# Reshaping a minibinder against an Acidobacteriota aspartyl protease

A proline set in a β-strand marked the site on this target, an aspartyl protease from an unclassified member of the Acidobacteriota. The starting design, a helical minibinder of 91 residues, lay across its ring. All structures and binding effects described here were predicted by computation, and none was measured at the bench.

Target sequence: MKAGVPAMGMFEVKVKLASLTAPGRTEEVSLLVDTGATLSWIPREVLQKLGVTALSRLPFSLADGRRLERDVTAVLVTFDGRKAPVEVAFGEPGEEAVLGATALEGLGFMVEPVAKKLIPRDLLAL

Starting binder: SEEERLRAFLRAYADNSGGSISSEELREAYERLRSLLRRRLERAREGGSEEAARRAEAYADLIENLDFLYRQRANSHNHQFLIRVMEHILQ

Folding the sequences together gives this model.
Amino acid sequence: MKAGVPAMGMFEVKVKLASLTAPGRTEEVSLLVDTGATLSWIPREVLQKLGVTALSRLPFSLADGRRLERDVTAVLVTFDGRKAPVEVAFGEPGEEAVLGATALEGLGFMVEPVAKKLIPRDLLAL
Amino acid sequence: SEEERLRAFLRAYADNSGGSISSEELREAYERLRSLLRRRLERAREGGSEEAARRAEAYADLIENLDFLYRQRANSHNHQFLIRVMEHILQ
């Protein structure tokens, strides 16, 4: 996964986050849409405000070849009337806050790069 | 108890001490957790208080989220994430 290097065609969206088990508390956060990132990266302080804890640690590869590990957790993401539980990484200060590919898939959106927005993906199930 | 056995089962796979979970074992754990949540939902709906109504809504939301996550990830390489989510929900 890449960190610190935004993908071409980037724009921000505001999403609502909540704990899966205590969803009455929510936090809004602006995230850079980045289809090159597998997981979303959420600022540590936002996740702490939600009261969520790490569920595991995962290894990530940086664009320059370095490796690091980060805590990951699950949160409920809401955007434009769609809601999904997604895995997210704890972002440290200085790291880009991003909405990654797995969150887009879970919410059912695709990127419209000319209009710089997310549009619903209503696909036939086969 | 069945709940304690389910918790121990999920913990063993969540920390990898049980090895890789099979698709059949994952489905069984999902169904047992779902059944537990439905019983908690039914019990909460029998309450007459505002607190009981909030608990019922929370259980209904959890079931919906669990179903969504299971449907999307049951046949993927992401079994570990689902296991940890289920363990977290059970706590």
């Amino acid at each position: 996964m890449k960190a610190g290097v935004p993908a071409m065609g980037m724009f921000e969206v505001k999403v609502k986050l909540a704990s899966l088990t205590a969803p009455g508390r929510t936090e809004e956060v602006s995230l850079l849409v980045d289809t090159g990132a597998t997981l979303s990266w959420i600022p540590r302080e936002v996740l702490q405000k939600l009261g969520v804890t790490a569920l595991s640690r995962l290894p990530f590869s940086l664009a320059d070849g370095r490796r690091l590990e980060r805590d990951v957790t699950a949160v409920l993401v809401t955007f434009d009337g769609r809601k999904a539980p997604v895995e997210v990484a704890f972002g440290e200060p200085g790291e880009e806050a991003v909405l990654g590919a797995t969150a887009l898939e879970g919410l059912g959106f695709m990127v419209e790069p000319v209009a710089k927005k997310l549009i619903p993906r209503d696909l036939l199930a086969l | 108890s069945e709940e304690e056995r389910l918790r121990a089962f999920l913990r063993a796979y969540a920390d990898n001490s049980g090895g890789s979970i099979s698709s059949e074992e994952l489905r069984e754990a999902y169904e047992r957790l779902r059944s537990l949540l439905r019983r908690r939902l039914e019990r909460a709906r029998e309450g007459g208080s505002e607190e009981a109504a909030r608990r019922a809504e929370a259980y209904a939301d959890l079931i919906e989220n669990l179903d969504f996550l299971y449907r999307q990830r049951a046949n993927s390489h992401n079994h570990q994430f689902l296991i940890r989510v289920m363990e977290h929900i059970l706590q």

From the binder's third helix, Asn65, Phe68 and Leu69 gathered around that proline, Pro85. From the fourth, Phe81 met target Ala74, Val86 and Glu87, while Arg84 and His88 rested against target Leu55.

## Round 1: Gln72His and Leu82Val

Together, Gln72His and Leu82Val were predicted to be harmless but no improvement, and were not kept. Binder Gln72 had grazed target Glu105 and Gly106, whereas histidine found no lasting partner. Position 82 engaged the target in neither form.

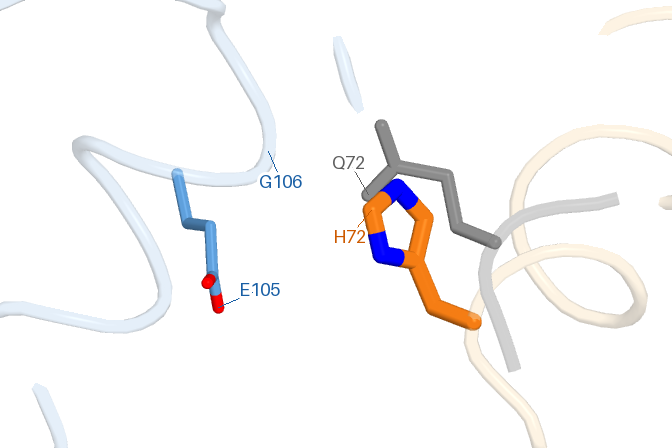
Gln72His near target Glu105 and Gly106, with the old side chain gray, the new one orange and target residues blue. Dashes in these pictures mark polar contacts in a single prediction; the discussion ignores those that don't recur across predictions.

## Round 2: Leu69Gln and Gln72Asn

The pairing of Leu69Gln and Gln72Asn was predicted to be very harmful. The binder could no longer be placed reliably. Putting a polar amide where leucine had covered target Pro85 was a plausible cause, though the two substitutions were not separated.

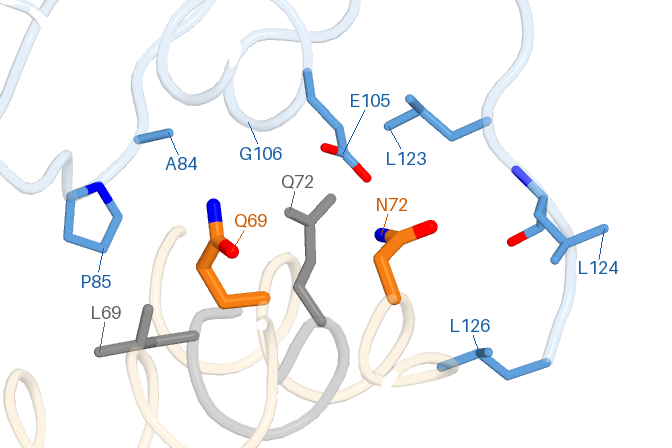
Leu69Gln and Gln72Asn, with target residues including Ala84, Pro85, Glu105 and Gly106.

## Round 3: Val85Glu

Val85Glu came out as severely harmful in the prediction. The binder's valine had only brushed target Leu20 and Ala74, yet glutamate left no trustworthy complex. Those nonpolar neighbours probably offered nothing to compensate a partly buried charge.

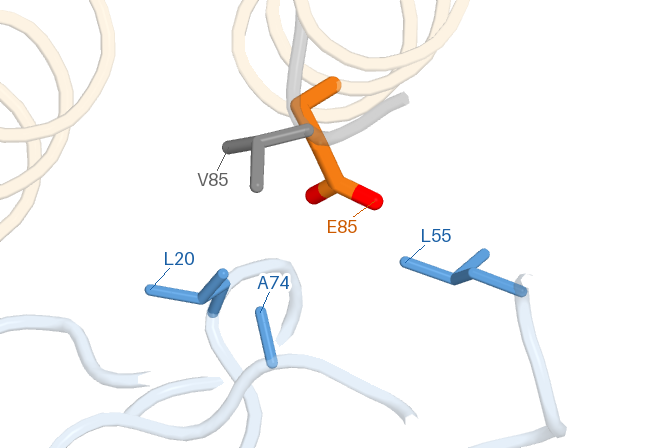
Val85Glu beside target Leu20, Leu55 and Ala74.

## Round 4: Leu69Ala

Leu69Ala was predicted to be harmful, so the starting binder remained the working design. Its placement again became uncertain, suggesting that a methyl group was too short to cover target Pro85 as leucine had.

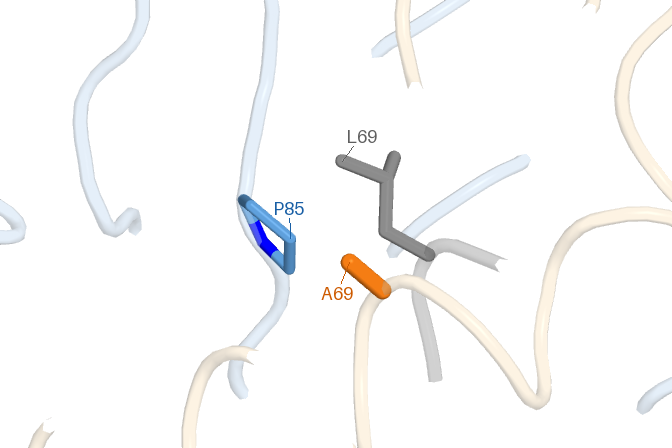
Leu69Ala next to target Pro85.

## Round 5: Asp61Tyr

Asp61Tyr, on the third helix, was predicted to be very helpful and entered the working design. Aspartate had made no persistent contact. Tyrosine lay along the target loop from Ser19 to Pro23 and hydrogen-bonded to the Ser19 backbone.

The binder also shifted, bringing its Leu62 against target Thr21 and its Asn65 against target Leu20, with a hydrogen bond to that residue's backbone. Tyrosine likely suited this loop because it combines a broad ring for nonpolar surface with a hydroxyl for exposed main chain.

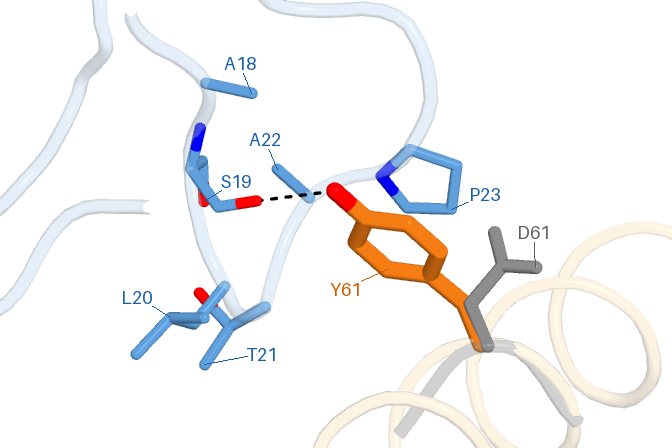
Asp61Tyr along target Ala18 to Pro23, with the old binder laid onto the new pose.

## Round 6: Ala58Thr and Arg73Met

The prediction for Ala58Thr with Arg73Met was helpful, and both were carried forward. Threonine added a faint touch on target Thr21 to the existing one on Pro23. Methionine gave up arginine's hydrogen bond to the target Pro85 backbone and merely skimmed that residue. These contacts did not explain the gain, and neither substitution could be credited alone.

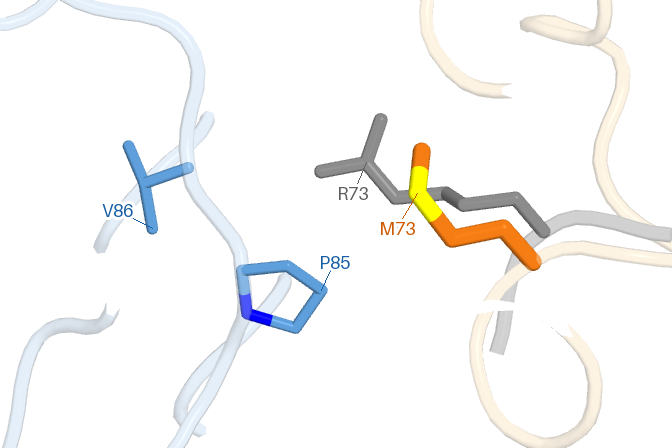
Arg73Met near target Pro85 and Val86.

## Round 7: Phe68Leu and Gln72His

Combining Phe68Leu and Gln72His was predicted to be neutral, leaving the working design unchanged. Leucine retained target Lys83 and Pro85 but released Leu76 and Ala84. Histidine kept glutamine's contact with Pro85, reached target Ala84 and Gly106, and hydrogen-bonded to the Gly106 backbone. Elsewhere, binder Val85 settled against target Ala74, while binder Arg84 lost its salt bridge to target Glu87. Gains and losses apparently cancelled.

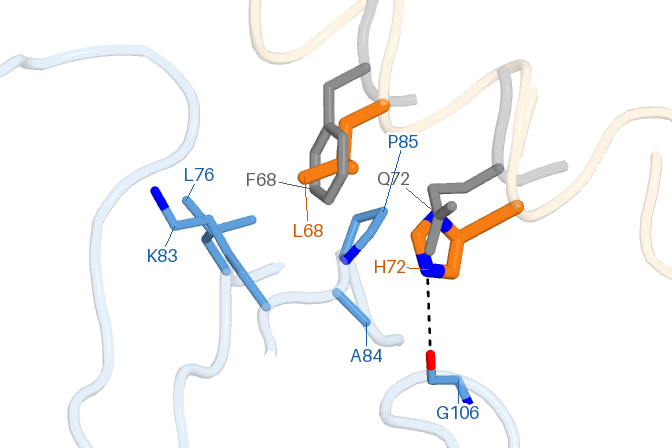
Phe68Leu and Gln72His among target Leu76, Lys83, Ala84, Pro85 and Gly106.

## Round 8: Gln72His

Alone, Gln72His was computed to be harmless, with no advantage worth keeping. Histidine added target Ala84 to the contact with Pro85, but the extra surface seemed to matter little.

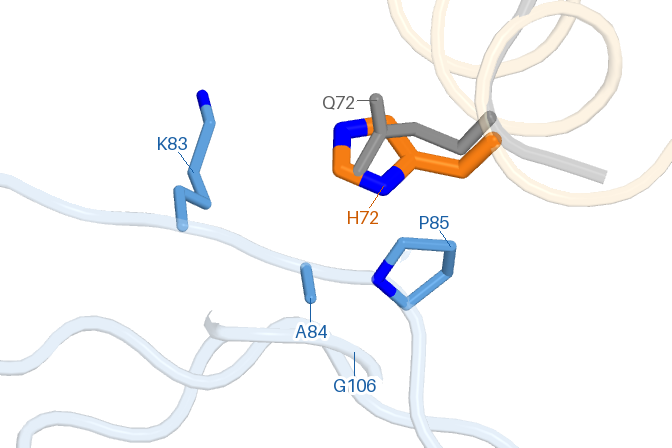
Gln72His with target Lys83, Ala84, Pro85 and Gly106.

## Round 9: Thr58Trp and Asn65Phe

A strongly harmful effect was predicted for Thr58Trp with Asn65Phe. No dependable binding arrangement emerged. Phenylalanine's side chain could not reproduce asparagine's hydrogen bond to the target Leu20 backbone, and either large ring may have crowded the loop.

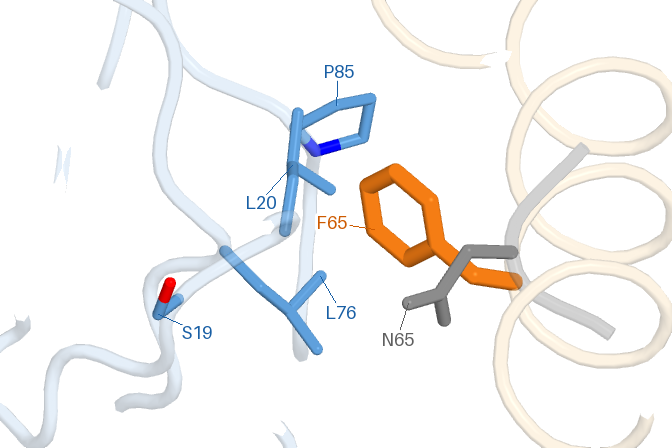
Asn65Phe among target Ser19, Leu20, Leu76 and Pro85.

## Round 10: Leu6Val

Leu6Val, in the binder's first helix, was predicted to be harmful. Neither side chain held a contact with the target, so the interface offered no explanation. Valine, being shorter and less suited to helices, may have weakened the binder's own fold.

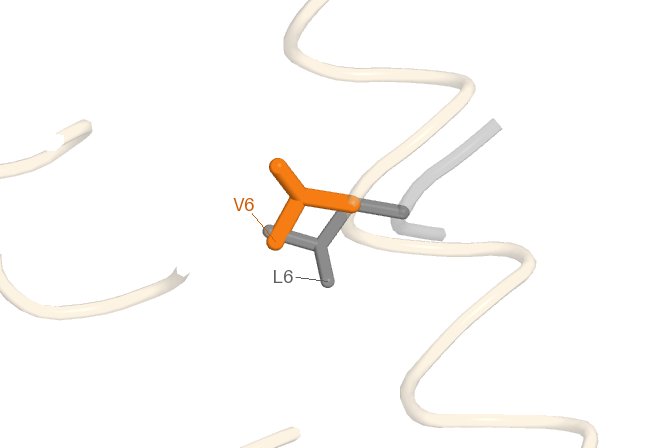
Leu6Val, with no target residue close enough to draw.

## Round 11: His88Ala

His88Ala appeared harmless in the modelling but was not adopted. Histidine had leaned on target Leu55, while alanine only grazed it and Thr21. This contact near the end of the fourth helix therefore looked dispensable.

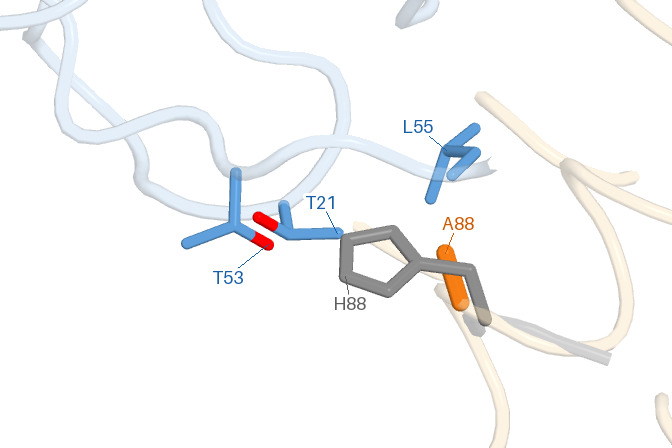
His88Ala near target Thr21, Thr53 and Leu55.

## Round 12: Tyr61Gln

Tyr61Gln was predicted to be highly harmful. Of the whole target loop, glutamine held only Pro23, and the hydrogen bond to Ser19 disappeared. Like the original aspartate, it suggested that a polar group without the ring was insufficient here.

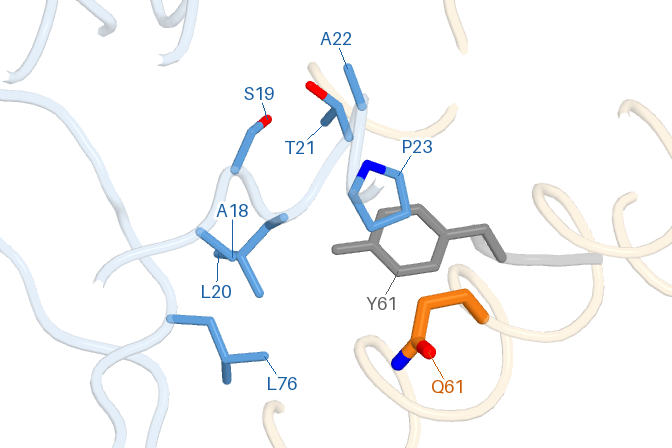
Tyr61Gln beside target Ala18 to Pro23 and Leu76.

## Round 13: Leu69Ile

With Leu69Ile the predicted effect was neutral, and leucine stayed. Isoleucine still covered target Pro85 and also reached Leu20, which gained a contact from binder Val85 but lost its packing against binder Asn65. A similarly sized aliphatic side chain seemed to serve equally well.

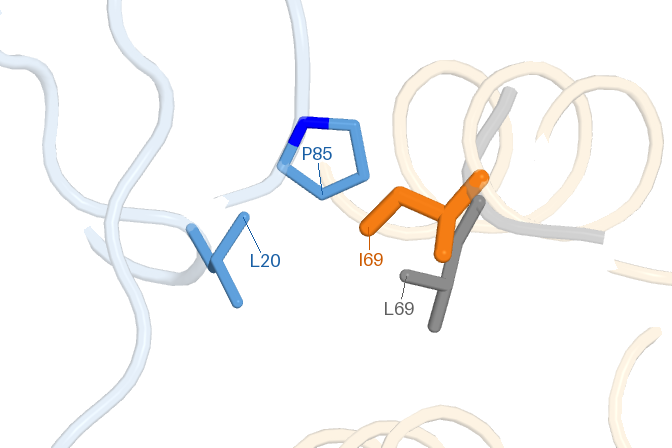
Leu69Ile with target Leu20 and Pro85.

## Round 14: Phe68Leu

By itself, Phe68Leu was predicted to be harmless, and the working design stood. Leucine again surrendered target Leu76 and Ala84. Binder Glu64 formed a salt bridge with target Lys83, perhaps compensating, and binder Gln72 moved from target Pro85 to Gly106.

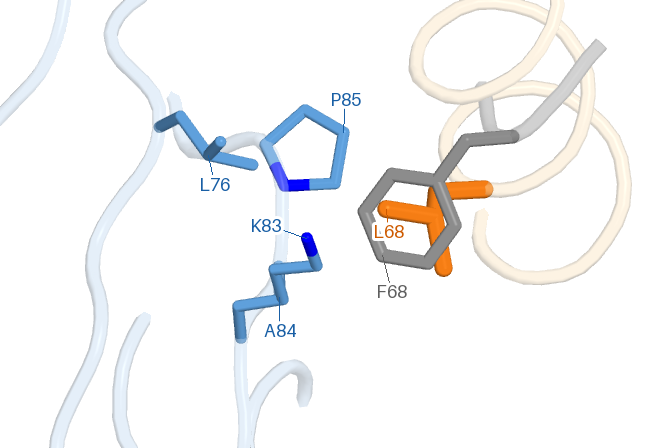
Phe68Leu among target Leu76, Lys83, Ala84 and Pro85.

## Round 15: Tyr61Trp and Leu69Phe

Tyr61Trp and Leu69Phe were jointly predicted to be harmful. Tryptophan hydrogen-bonded to the backbones of target Ser19 and Leu20 and reached Leu76, but no longer lay against Ser19 or Ala22. Phenylalanine spread beyond target Pro85 to Leu20, Ala74 and Leu76. Binder Arg84 lost its salt bridge to target Glu87, though that loss had been tolerated in round 7. The contacts gave no clear cause; either larger ring may have strained the fit.

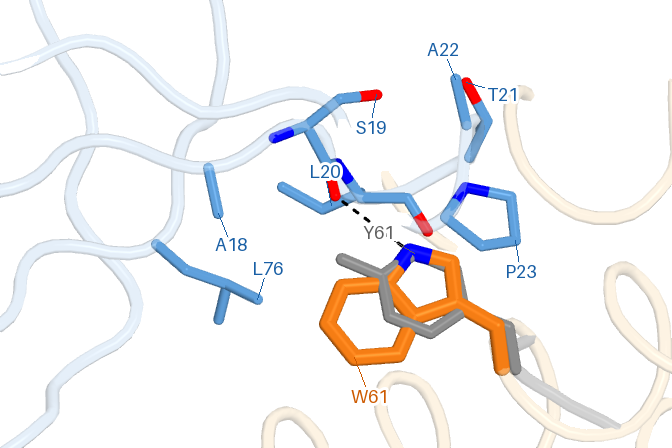
Tyr61Trp beside target Ala18 to Pro23 and Leu76.

## Round 16: Leu62Arg, Phe68Leu and Gln72His

The combination of Leu62Arg, Phe68Leu and Gln72His was predicted to be helpful, and all three joined the working design. Arginine preserved leucine's contact with target Thr21 and added a hydrogen bond to its backbone. The contact changes of round 7 recurred, along with the salt bridge from binder Glu64 to target Lys83.

Because the other two substitutions had been neutral together in the same background, the comparison pointed to Leu62Arg, at least in their company. Its long stem and hydrogen-donating tip plausibly suited the loop much as tyrosine's mixed character did.

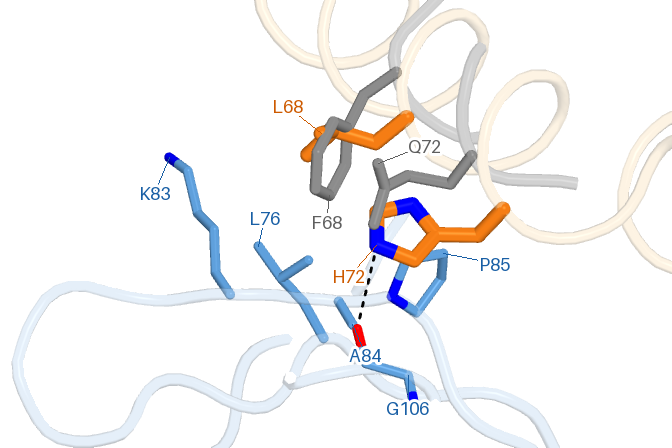
Phe68Leu and Gln72His with target Leu76, Lys83, Ala84, Pro85 and Gly106.

## The final design

The best design was that of round 16, carrying Ala58Thr, Asp61Tyr, Leu62Arg, Phe68Leu, Gln72His and Arg73Met. It was predicted to be far better than the start, with a confidently modelled interface.

Final binder: SEEERLRAFLRAYADNSGGSISSEELREAYERLRSLLRRRLERAREGGSEEAARRAETYAYRIENLDLLYRHMANSHNHQFLIRVMEHILQ

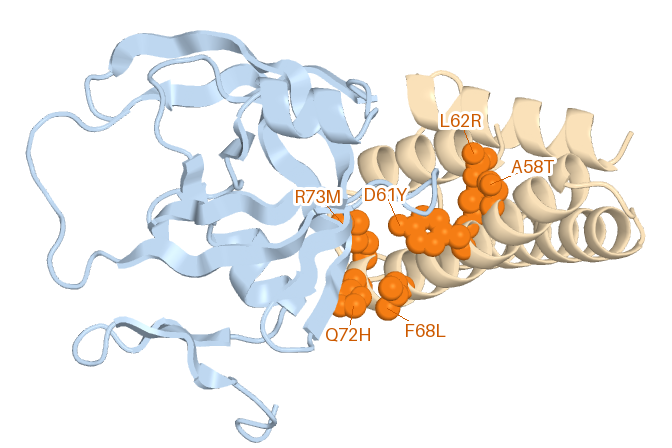
The whole final complex, with the target pale blue, the binder pale orange and side chains that differ from the start as orange spheres.

## What this target wanted from a binder

The predictions favored a third helix that engaged both the target's Ser19–Pro23 loop and its Pro85. At the loop, they favored binder residues that combined close packing with a hydrogen bond to the target backbone: Tyr61 most clearly, accompanied by Arg62 and Asn65. Over the proline, they favored leucine or isoleucine at binder position 69, while accepting phenylalanine or leucine at 68 and glutamine or histidine at 72. Binder Thr58 and Met73 were supported only as a pair. On the fourth helix, Val85 suited its nonpolar surroundings, His88 could be trimmed, and Phe81 remained in the interface untested.

The binder changes that the predictions disfavored were a nonaromatic polar residue at 61, alanine at 69, glutamate at 85 and valine at 6, away from the interface. They also disfavored three pairs whose members were never tested separately: Gln69 with Asn72, Trp58 with Phe65, and Trp61 with Phe69.